Q: The target is an antitoxin Xre/MbcA/ParS toxin-binding domain-containing protein from Pseudomonas, and the sequence used may be only one domain of it. The binder is a minibinder of 81 residues. How does the starting design sit?

Target sequence: MYIIRYALEGFDLRDVVNMISTSELYRESELVQLITGRSVRTVRRLLNSDEPTRLSRQQSMIAFQYAHTLESAIEVFHDQSSAEEWLNKATKWLNGYRPVALIESSLGYQSVDAYLHRIKYGVYQ
Starting binder sequence: SLVKNMSIKTAIELAEAALEILEEEGDEDDEEPESILKTALEIFQRRVEKGDDSGKNKIIRFLMLVVLAIYEYVIEQKKNQ

This is the structural model for those sequences.
């Protein structure tokens, strides 16, 4: 009885936190709250319990969108530190938003992806 | 667990197998998992092209877990047809 966990029931909180655990954005609580809908303190308490916690489908999609966006940014900027710095910096080209703040919606996520593509290939604005 | 020992090339094989099944069926409800698999596949292929097959990166390991979950779902659904 092994049911699909990531496509239908949402992702395991521990797997998501493990994915973001090396990020400086993780320590600033905003990324944790964006993806999990919970405070860092609550997440740490849940991870110390015996019961697994699952994210909602919506929060699981935000986690996937973050993972894709960060990997794409690492490809553009050649290391994770530079990529994370870019993700957290407000930019005029994204209407003054920080890229990391846009990934919670499908439209914002697509905008960030398109902008990374333009940076990578040097497309004229 | 299984993902800790999985190579990126193995994850590519699972993603391709799942995609083949989903695209063959042409079900509109499969659009989200197809998009996820295609995105992950692109990321995995670029990593392998750069000589990285280890899957030690935590982002890559998370994407492997996602692919494995979709693959298991797809195989289970096909088994029930």
């Amino acid at each position: 009885m092994y049911i699909i966990r990531y496509a239908l029931e949402g992702f395991d909180l521990r797997d998501v936190v493990n994915m973001i655990s090396t990020s400086e954005l993780y320590r600033e609580s905003e990324l944790v709250q964006l993806i999990t809908g919970r405070s860092v303190r609550t997440v740490r308490r849940l991870l110390n319990s015996d019961e697994p916690t699952r994210l909602s489908r919506q929060q699981s999609m935000i986690a996937f969108q973050y993972a894709h966006t960060l990997e794409s940014a690492i490809e553009v900027f050649h290391d994770q530190s530079s990529a994370e710095e870019w993700l957290n910096k407000a930019t005029k080209w994204l209407n003054g938003y920080r890229p990391v703040a846009l990934i919670e919606s499908s439209l914002g996520y697509q905008s960030v992806d398109a902008y990374l593509h333009r940076i990578k290939y040097g497309v004229y604005q | 667990s299984l993902v800790k020992n999985m190579s990126i090339k193995t994850a590519i094989e699972l993603a391709e197998a799942a995609l083949e099944i989903l695209e063959e069926e042409g079900d509109e409800d499969d659009e989200e998992p197809e998009s996820i698999l295609k995105t992950a596949l692109e990321i995995f292929q670029r990593r392998v092209e750069k000589g990285d097959d280890s899957g030690k990166n935590k982002i890559i390991r998370f994407l492997m877990l996602v692919v494995l979950a979709i693959y298991e779902y797809v195989i289970e659904q096909k088994k029930n047809q």

A: In the model, the binder's second and third helices lie against the target. Helix 3 supplies much of the greasy contact: F62 reaches the target's F11, V16, M19, A63 and A67, with I59 on A67 and L70, L63 on F64, V66 on F11 and L65 beside D15. Helix 2 mixes contact types. Its I36 meets M61 and F64, T39 meets F64 and H68, and I43 meets H68 and E71, while E32, R46 and R47 form salt bridges with the target's R57, E75 and E71. Nothing here has been measured: the structures and the effect of every change are computed, so whether any of these designs really binds is unknown.

Q: Take F62 and E72, both on helix 3. What happens with F62D and E72R together?

A: The variant is predicted to be severely damaging, so the starting design remains the running best. F62 begins among F11, V16, M19, A63 and A67 of the target, while E72 only grazes I4. With both changes the model no longer settles on a reliable pose, so there are no new contacts to read. A likely reason is that D62 would put a negative charge into a nonpolar pocket, though E72R changes at the same time.

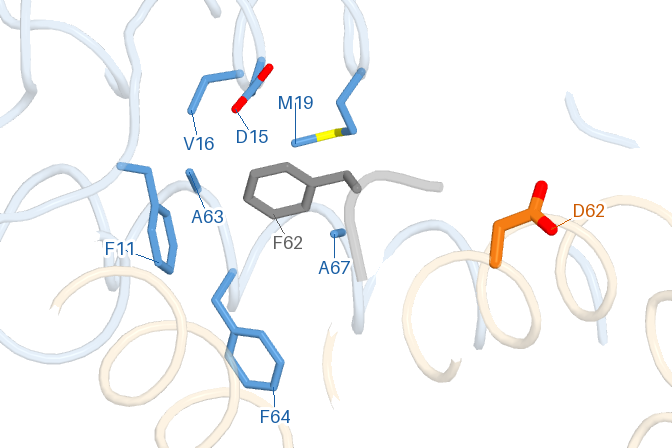
F62D, with the old side chain gray, the new one orange and the target's F11, V16, M19, A63, F64 and A67 among the residues in blue, the variant laid onto the earlier design's pose. Dashes in these pictures mark polar contacts in a single prediction; a bond that most other predictions lack is treated as absent in the text.

Q: What about E32K on helix 2 with L65F on helix 3?

A: This pair is predicted to impair binding, and neither change is kept. E32 starts with a salt bridge to the target's R57 and a contact with M61; K32 holds no steady contact. F65 still rests against D15, as L65 does. The probable problem is charge, since lysine brings a second positive group to a site that already has R57. The share due to L65F can't be separated out.

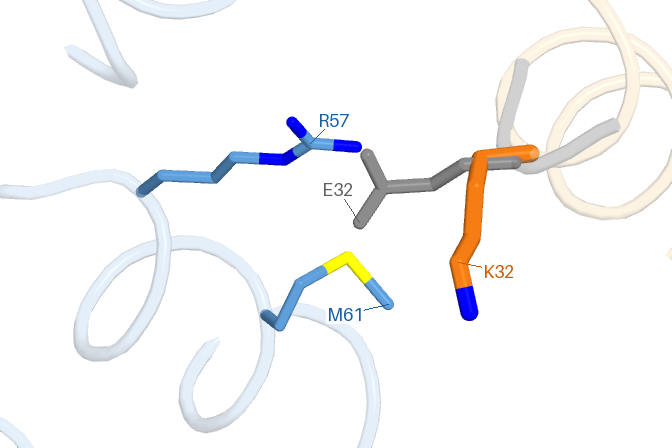
E32K beside the target's R57 and M61.

Q: Next come D30S and T39I on helix 2, with L63F on helix 3.

A: The variant is predicted to improve binding, and all three changes are carried forward into a new running best. I39 touches the same F64 and H68 as T39 did, but with a more greasy side chain. F63 keeps F64 and adds A67 and H68. Position 30 has no steady contact before or after. Elsewhere, D29 gains Y2, P33 gains I4 and K50 gains a salt bridge with E75, while I59 loses A67. Added nonpolar surface at 39 and 63 probably helps, but the three changes aren't tested apart.

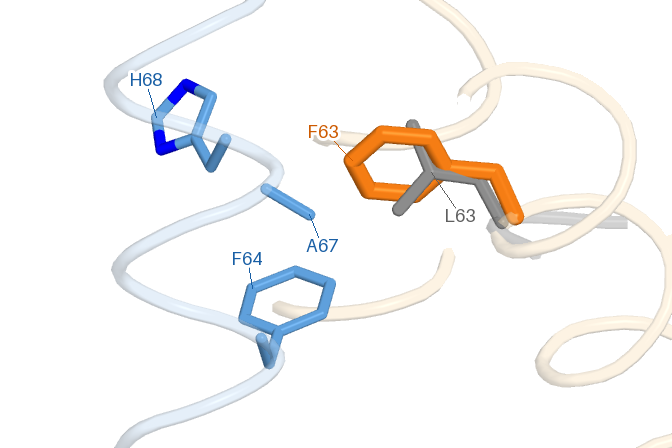
L63F beside the target's F64, A67 and H68.

Q: From that running best, what do F63L and I70V do, both on helix 3?

A: They are predicted to be tolerated, with no clear gain or loss, so the running best keeps F63 and I70. L63 still covers F64 and A67 but gives up H68, and I59 regains A67. V70 loses the contact I70 has with L8 and lies only lightly near Y6. Leucine is smaller than phenylalanine but equally nonpolar, which may be why the site accepts either.

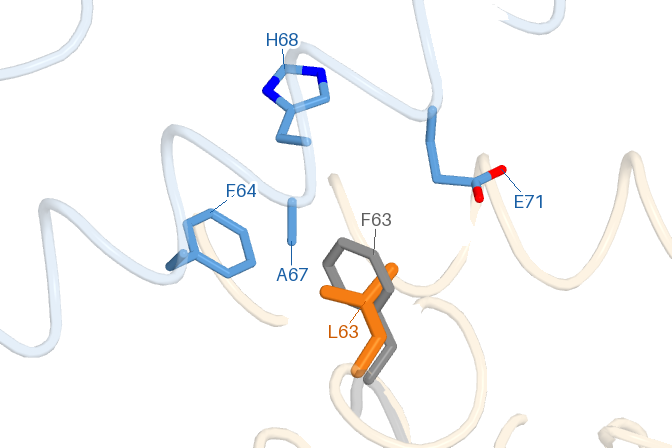
F63L beside the target's F64, A67, H68 and E71.

Q: And I36F on helix 2, with F63N and L65F on helix 3?

A: That variant is predicted to be severely damaging and is set aside. Before the changes, I36 meets F64, F63 covers F64, A67 and H68, and L65 lies on D15. Afterwards no dependable pose emerges, so the contacts of the new side chains are unknown. N63 is the likeliest suspect, as it puts a polar amide where nonpolar side chains have fitted, but three changes came together and the blame stays shared.

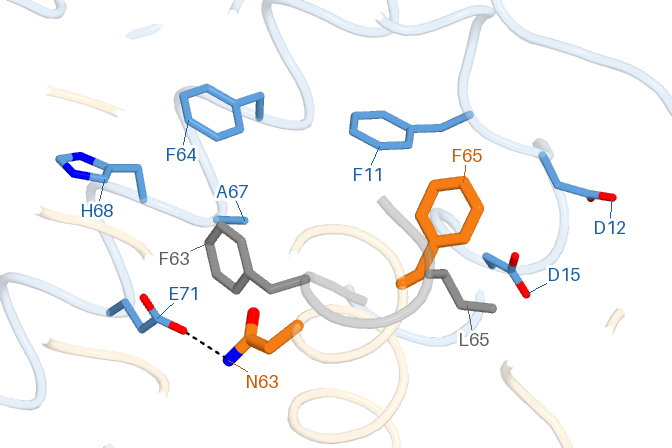
F63N and L65F, with the target's D15, F64, A67, H68 and E71 among the residues shown.

Q: How does the running best respond to R46V and K50E on helix 2 plus F62Y on helix 3?

A: Binding is predicted to be badly impaired, and the running best stands. R46 and K50 both form salt bridges with the target's E75, although R46 also lies near the like-charged K120. F62 fills the pocket of F11, V16, M19 and A67. The model finds no trustworthy pose for the variant. One plausible cause is electrostatic: V46 has no charge to offer E75, and E50 would repel it. F62Y may contribute too.

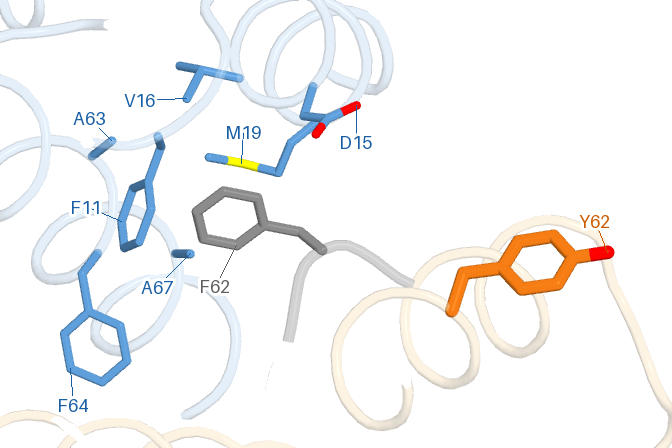
F62Y near the target's F11, V16, M19, A63, F64 and A67, the variant laid onto the earlier design's pose.

Q: What if F62 becomes leucine instead, alongside I70K?

A: F62L with I70K is predicted to be severely damaging, and neither is adopted. The binder moves to a different pose, in which L62 leaves the F11, V16, M19 and A67 pocket and has only a slight contact with I3. K70, in place of an isoleucine that touched L8, makes a salt bridge with E71. Leucine may fill the pocket less well than phenylalanine, but I70K could equally have helped to shift the pose.

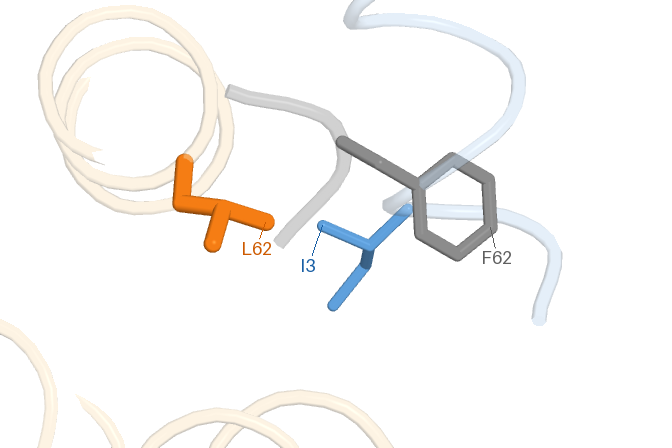
F62L near the target's I3, with the old binder laid onto the new pose.

Q: Consider I39V on helix 2 with K58Y and I60H on helix 3.

A: The three together are predicted to be damaging, so the running best is unchanged. V39 keeps F64 and H68, Y58 keeps T22 and adds N18, and H60 has the same marginal contact with E71 as I60. Further away, D29 loses Y2 and Y73 loses I4. Valine's smaller size may cost some burial at 39, but the local contacts hardly differ and don't really explain the result.

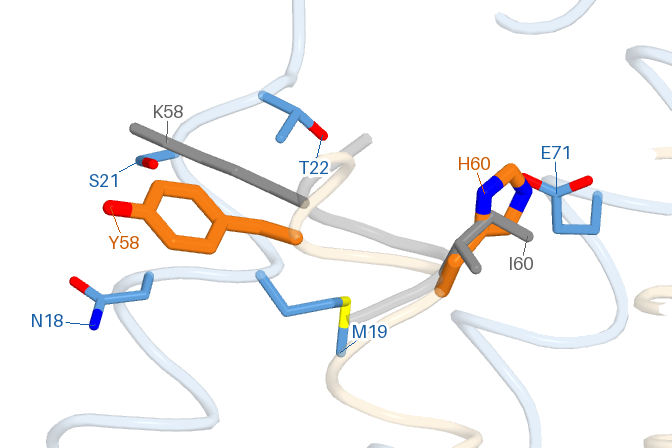
K58Y and I60H near the target's N18, M19, S21, T22 and E71.

Q: Then D29N on helix 2, with L65Y and V66T on helix 3?

A: This variant is predicted to impair binding, and its changes are dropped. D29 touches M1 and Y2 and hydrogen-bonds to the backbone of Y2; N29 keeps only M1. Y65 remains on D15 and T66 on F11, while K58 gains N18. The lost contacts at 29 may matter, and threonine is a more polar neighbour for F11 than valine, but the model doesn't say which change weighs most.

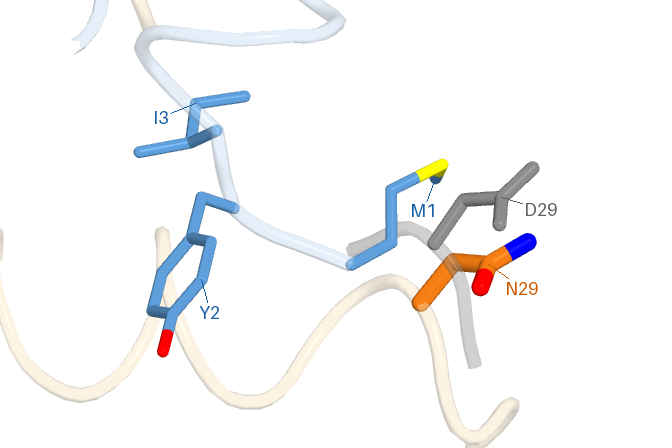
D29N beside the target's M1, Y2 and I3.

Q: What do K50A on helix 2 and K58I on helix 3 do?

A: They are predicted to be damaging as a pair, and the running best keeps both lysines. K50 has a salt bridge with the target's E75, and A50 has no steady contact at all. I58 holds on to T22 and adds M19. D29 also loses Y2, and Y73 loses I4. Losing the charge pair at 50 could account for part of the drop, since I58 gains contact rather than losing it.

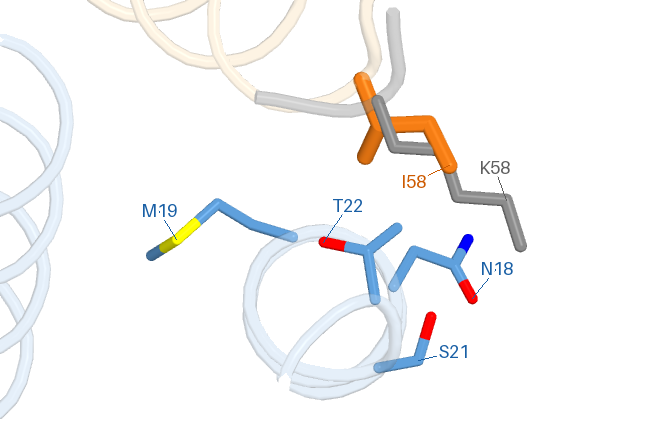
K58I near the target's N18, M19, S21 and T22.

Q: Now D29Y and P33W on helix 2, joined by F63Y on helix 3.

A: The outcome is predicted to be severely damaging, and none of the three is retained. Y29 keeps a faint contact with M1 and loses Y2, including the hydrogen bond. W33 leaves I4 for A7 and L8. Y63 stays on F64 and A67 and hydrogen-bonds to the backbone of A67 and H68, while K58 gains a hydrogen bond to S21. The weakened site at 29 is one possible cause, but the new contacts elsewhere leave so large a drop mostly unexplained.

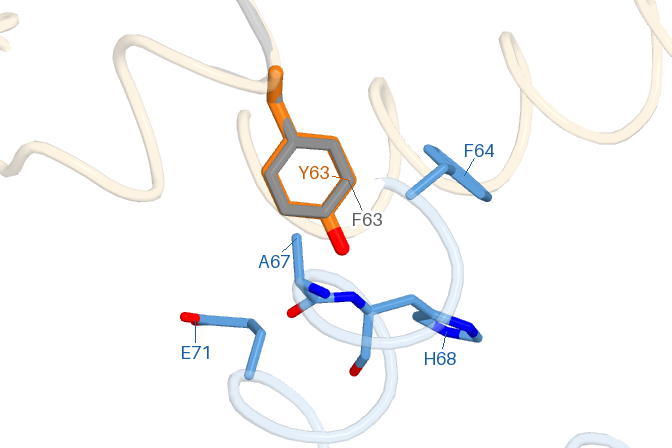
F63Y beside the target's F64, A67, H68 and E71.

Q: What about three changes on helix 2: E32Q, I39Y and I43G?

A: This variant is predicted to be severely damaging, so the running best holds. Q32 loses the salt bridge with R57 and only brushes M61. Y39 still lies on F64 and H68. G43 has no steady contact where I43 touched E71. Glycine has no side chain to offer, so a gap at 43 probably contributes, along with the lost charge at 32. How much each change costs remains open.

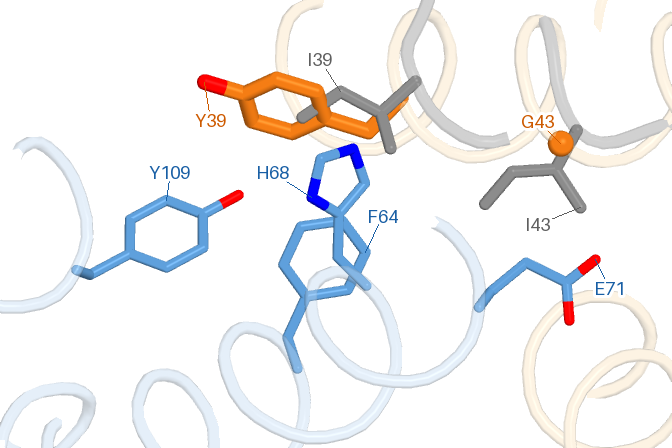
I39Y and I43G near the target's F64, H68, E71 and Y109.

Q: Try I36M on helix 2 with A69Q on helix 3.

A: The pair is predicted to be advantageous, and both changes enter the new running best. I36 touches only F64, whereas M36 reaches F11, M61 and F64. A69 has no steady contact; Q69 lies on F11 and hydrogen-bonds to the backbone of E9 and G10. E32 also gains M61 and V66 gains F64, while D29 loses Y2 and P33 loses I4. Methionine's longer nonpolar chain and glutamine's polar amide both plausibly help, but they aren't tested separately.

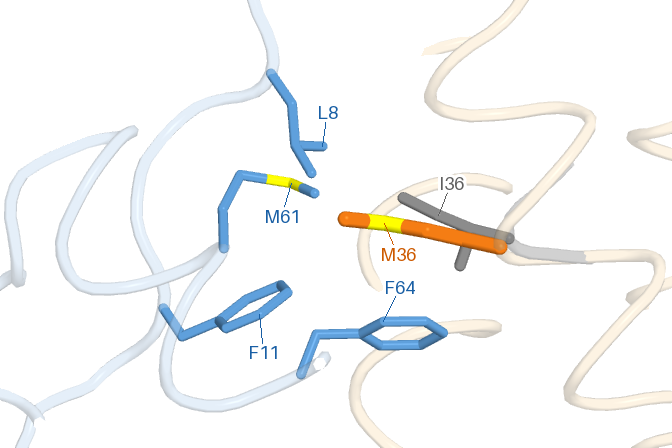
I36M beside the target's L8, F11, M61 and F64.

Q: On this background, what follows from Y73V and Q77H on helix 3, with Q81I in the end loop?

A: The variant is predicted to be tolerated, leaving binding about level, and the running best is kept as it is. Y73 has only weak contact with R5 and A7; V73 sits on A7. H77 finds I3 where Q77 had nothing steady, and position 81 is free of steady contact either way. L22 gains I4, E32 gains L8, and K58 gains a hydrogen bond to S21. These extra contacts bring no predicted benefit, and the model doesn't show why.

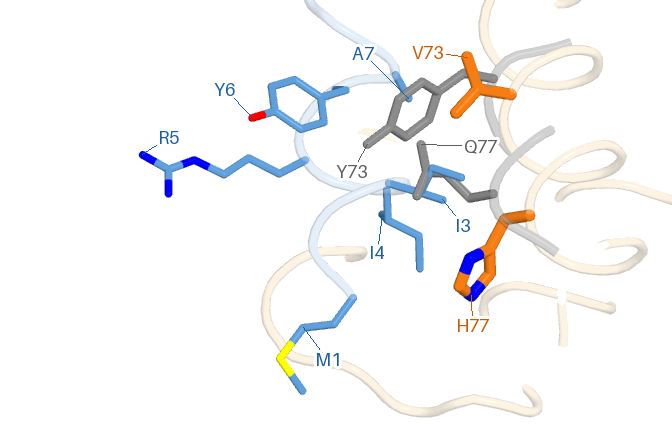
Y73V and Q77H near the target's I3, I4, R5, Y6 and A7, among others.

Q: And G26L in a loop, M36Y on helix 2 and K58L on helix 3?

A: Predicted binding is essentially unchanged, so these are tolerated but not carried forward. Y36 trades M61 for L8 while keeping F11 and F64. L58 keeps T22, and position 26 has no steady contact before or after. I70 gains L8, and E32 loses M61. Tyrosine's broad aromatic ring probably stands in well enough for methionine on this greasy surface.

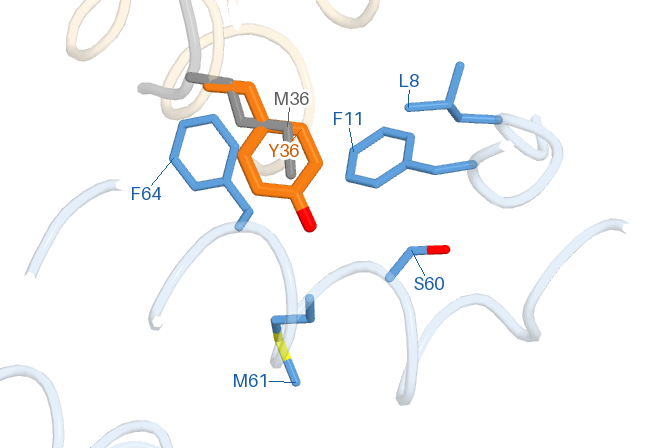
M36Y beside the target's L8, F11, S60, M61 and F64.

Q: K58L again, this time with D27M in the loop?

A: The result is predicted to be neutral, and the running best does not change. L58 touches T22 just as K58 does. D27 has a marginal contact with I4, and M27 has no steady one. The charge on K58 makes no salt bridge here, which may be why an uncharged leucine can replace it.

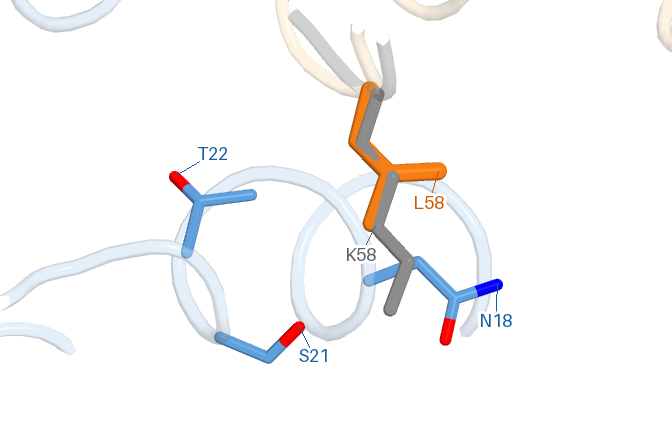
K58L near the target's N18, S21 and T22.

Q: What happens with R47Y on helix 2 and F62T on helix 3?

A: The two are predicted to be severely damaging together, and both are rejected. R47 has a salt bridge with the target's E71, and F62 now touches F11, V16, M19, A63, F64 and A67. The variant yields no credible pose. Threonine is smaller and more polar than phenylalanine, so a poorly filled pocket is a reasonable inference, but R47Y also removes a charge that E71 was using.

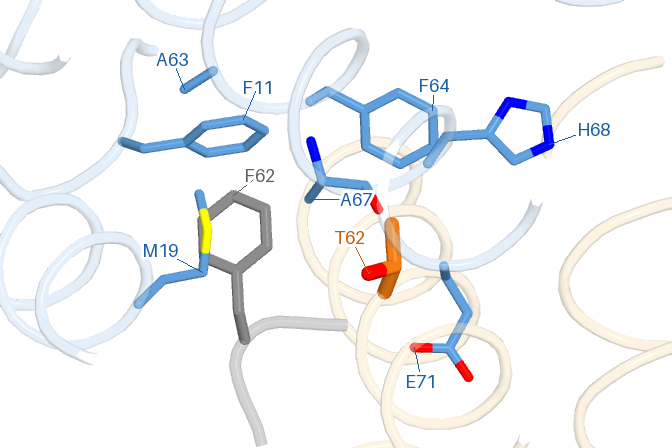
F62T near the target's F11, M19, A63, F64 and A67, among others, the variant laid onto the earlier design's pose.

Q: Now E25M on helix 1 with E32Y on helix 2.

A: These are predicted to be tolerated, with no meaningful shift, and the running best retains both glutamates. Y32 gives up the salt bridge with R57 but keeps M61. M25 has a slight contact with R5 where E25 had nothing steady. Q69 gains a hydrogen bond to R54, and K50 loses its salt bridge with E75. Tyrosine's nonpolar ring on M61 may make up for the missing charge at 32.

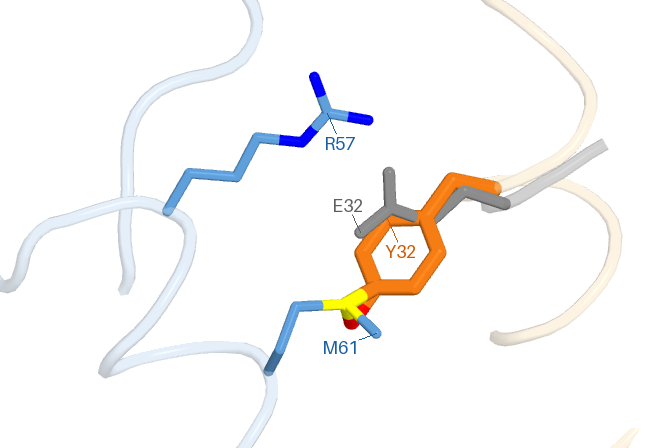
E32Y beside the target's R57 and M61.

Q: And S35F on helix 2, with I59L and Y73K on helix 3?

A: The variant is predicted to improve binding, and all three changes join the running best. S35 has no steady contact, while F35 covers M61, F64 and Y109. I59 touches L70; L59 reaches M19, A67, L70 and E71. K73 replaces a weak contact with a salt bridge to E9 and a hydrogen bond to the backbone of A7. L22 gains Y6, and E25 gains a salt bridge with R5 and a hydrogen bond to Y6, though F62 loses A63. New nonpolar cover and a new charge pair both plausibly help, in unknown proportion.

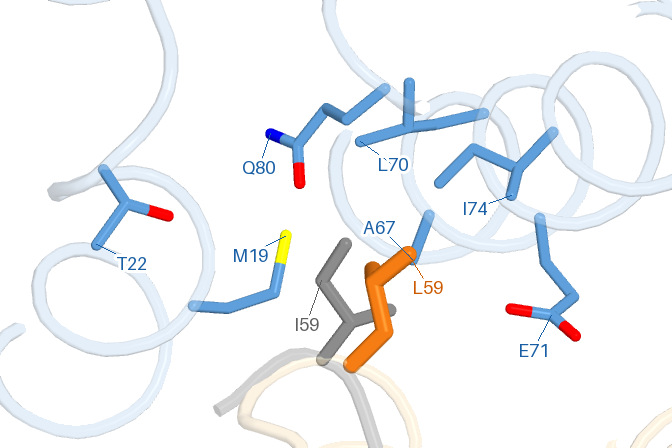
I59L near the target's M19, T22, A67, L70 and E71, among others.

Q: Which design ends up as the overall best?

A: It is this last one, which carries D30S, S35F, I36M, T39I, I59L, L63F, A69Q and Y73K. It is predicted to bind far better than the starting design, and its modelled pose is a confident one.

Final binder sequence: SLVKNMSIKTAIELAEAALEILEEEGDEDSEEPEFMLKIALEIFQRRVEKGDDSGKNKLIRFFMLVVLQIYEKVIEQKKNQ

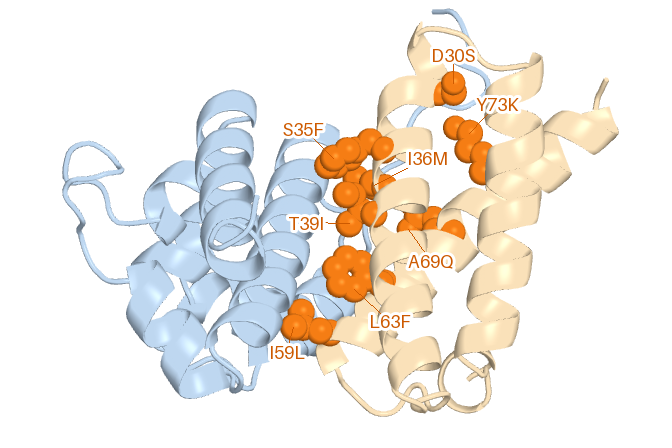
The whole final complex, with the target pale blue, the binder pale orange and the side chains that differ from the start shown as orange spheres.

Q: So what does this target want from a binder?

A: The predictions favor a nonpolar core with charges around it. At the centre is position 62, where phenylalanine fills the pocket around F11, V16, M19, F64 and A67. Aspartate, tyrosine, leucine and threonine all appear there in severely damaging variants, though always with other changes. Position 63 accepts phenylalanine or leucine against F64 and A67; asparagine and tyrosine occur only in poor variants.

Around that core, 35, 36, 39 and 59 favor nonpolar side chains. Phenylalanine at 35, methionine at 36, isoleucine at 39 and leucine at 59 all arrive in improved variants, and tyrosine is tolerated at 36. Position 43 is best left as isoleucine rather than glycine, and 65 as leucine, since its aromatic replacements appear only in losing groups.

At the rim, the target's E71 and E75 suit positive side chains at 47, 46 and 50, and its E9 suits lysine at 73. Position 32, near R57 and M61, suits glutamate and tolerates tyrosine, but lysine there is a poor prospect. Glutamine at 69 can reach the backbone near G10. Position 58 is more permissive, taking lysine or leucine.

What to avoid, then, is charge or added polarity in the F62 pocket, a positive charge facing R57, and a negative one facing E75. Because most changes were tried in groups, these are leanings of the model, not proven rules for each residue.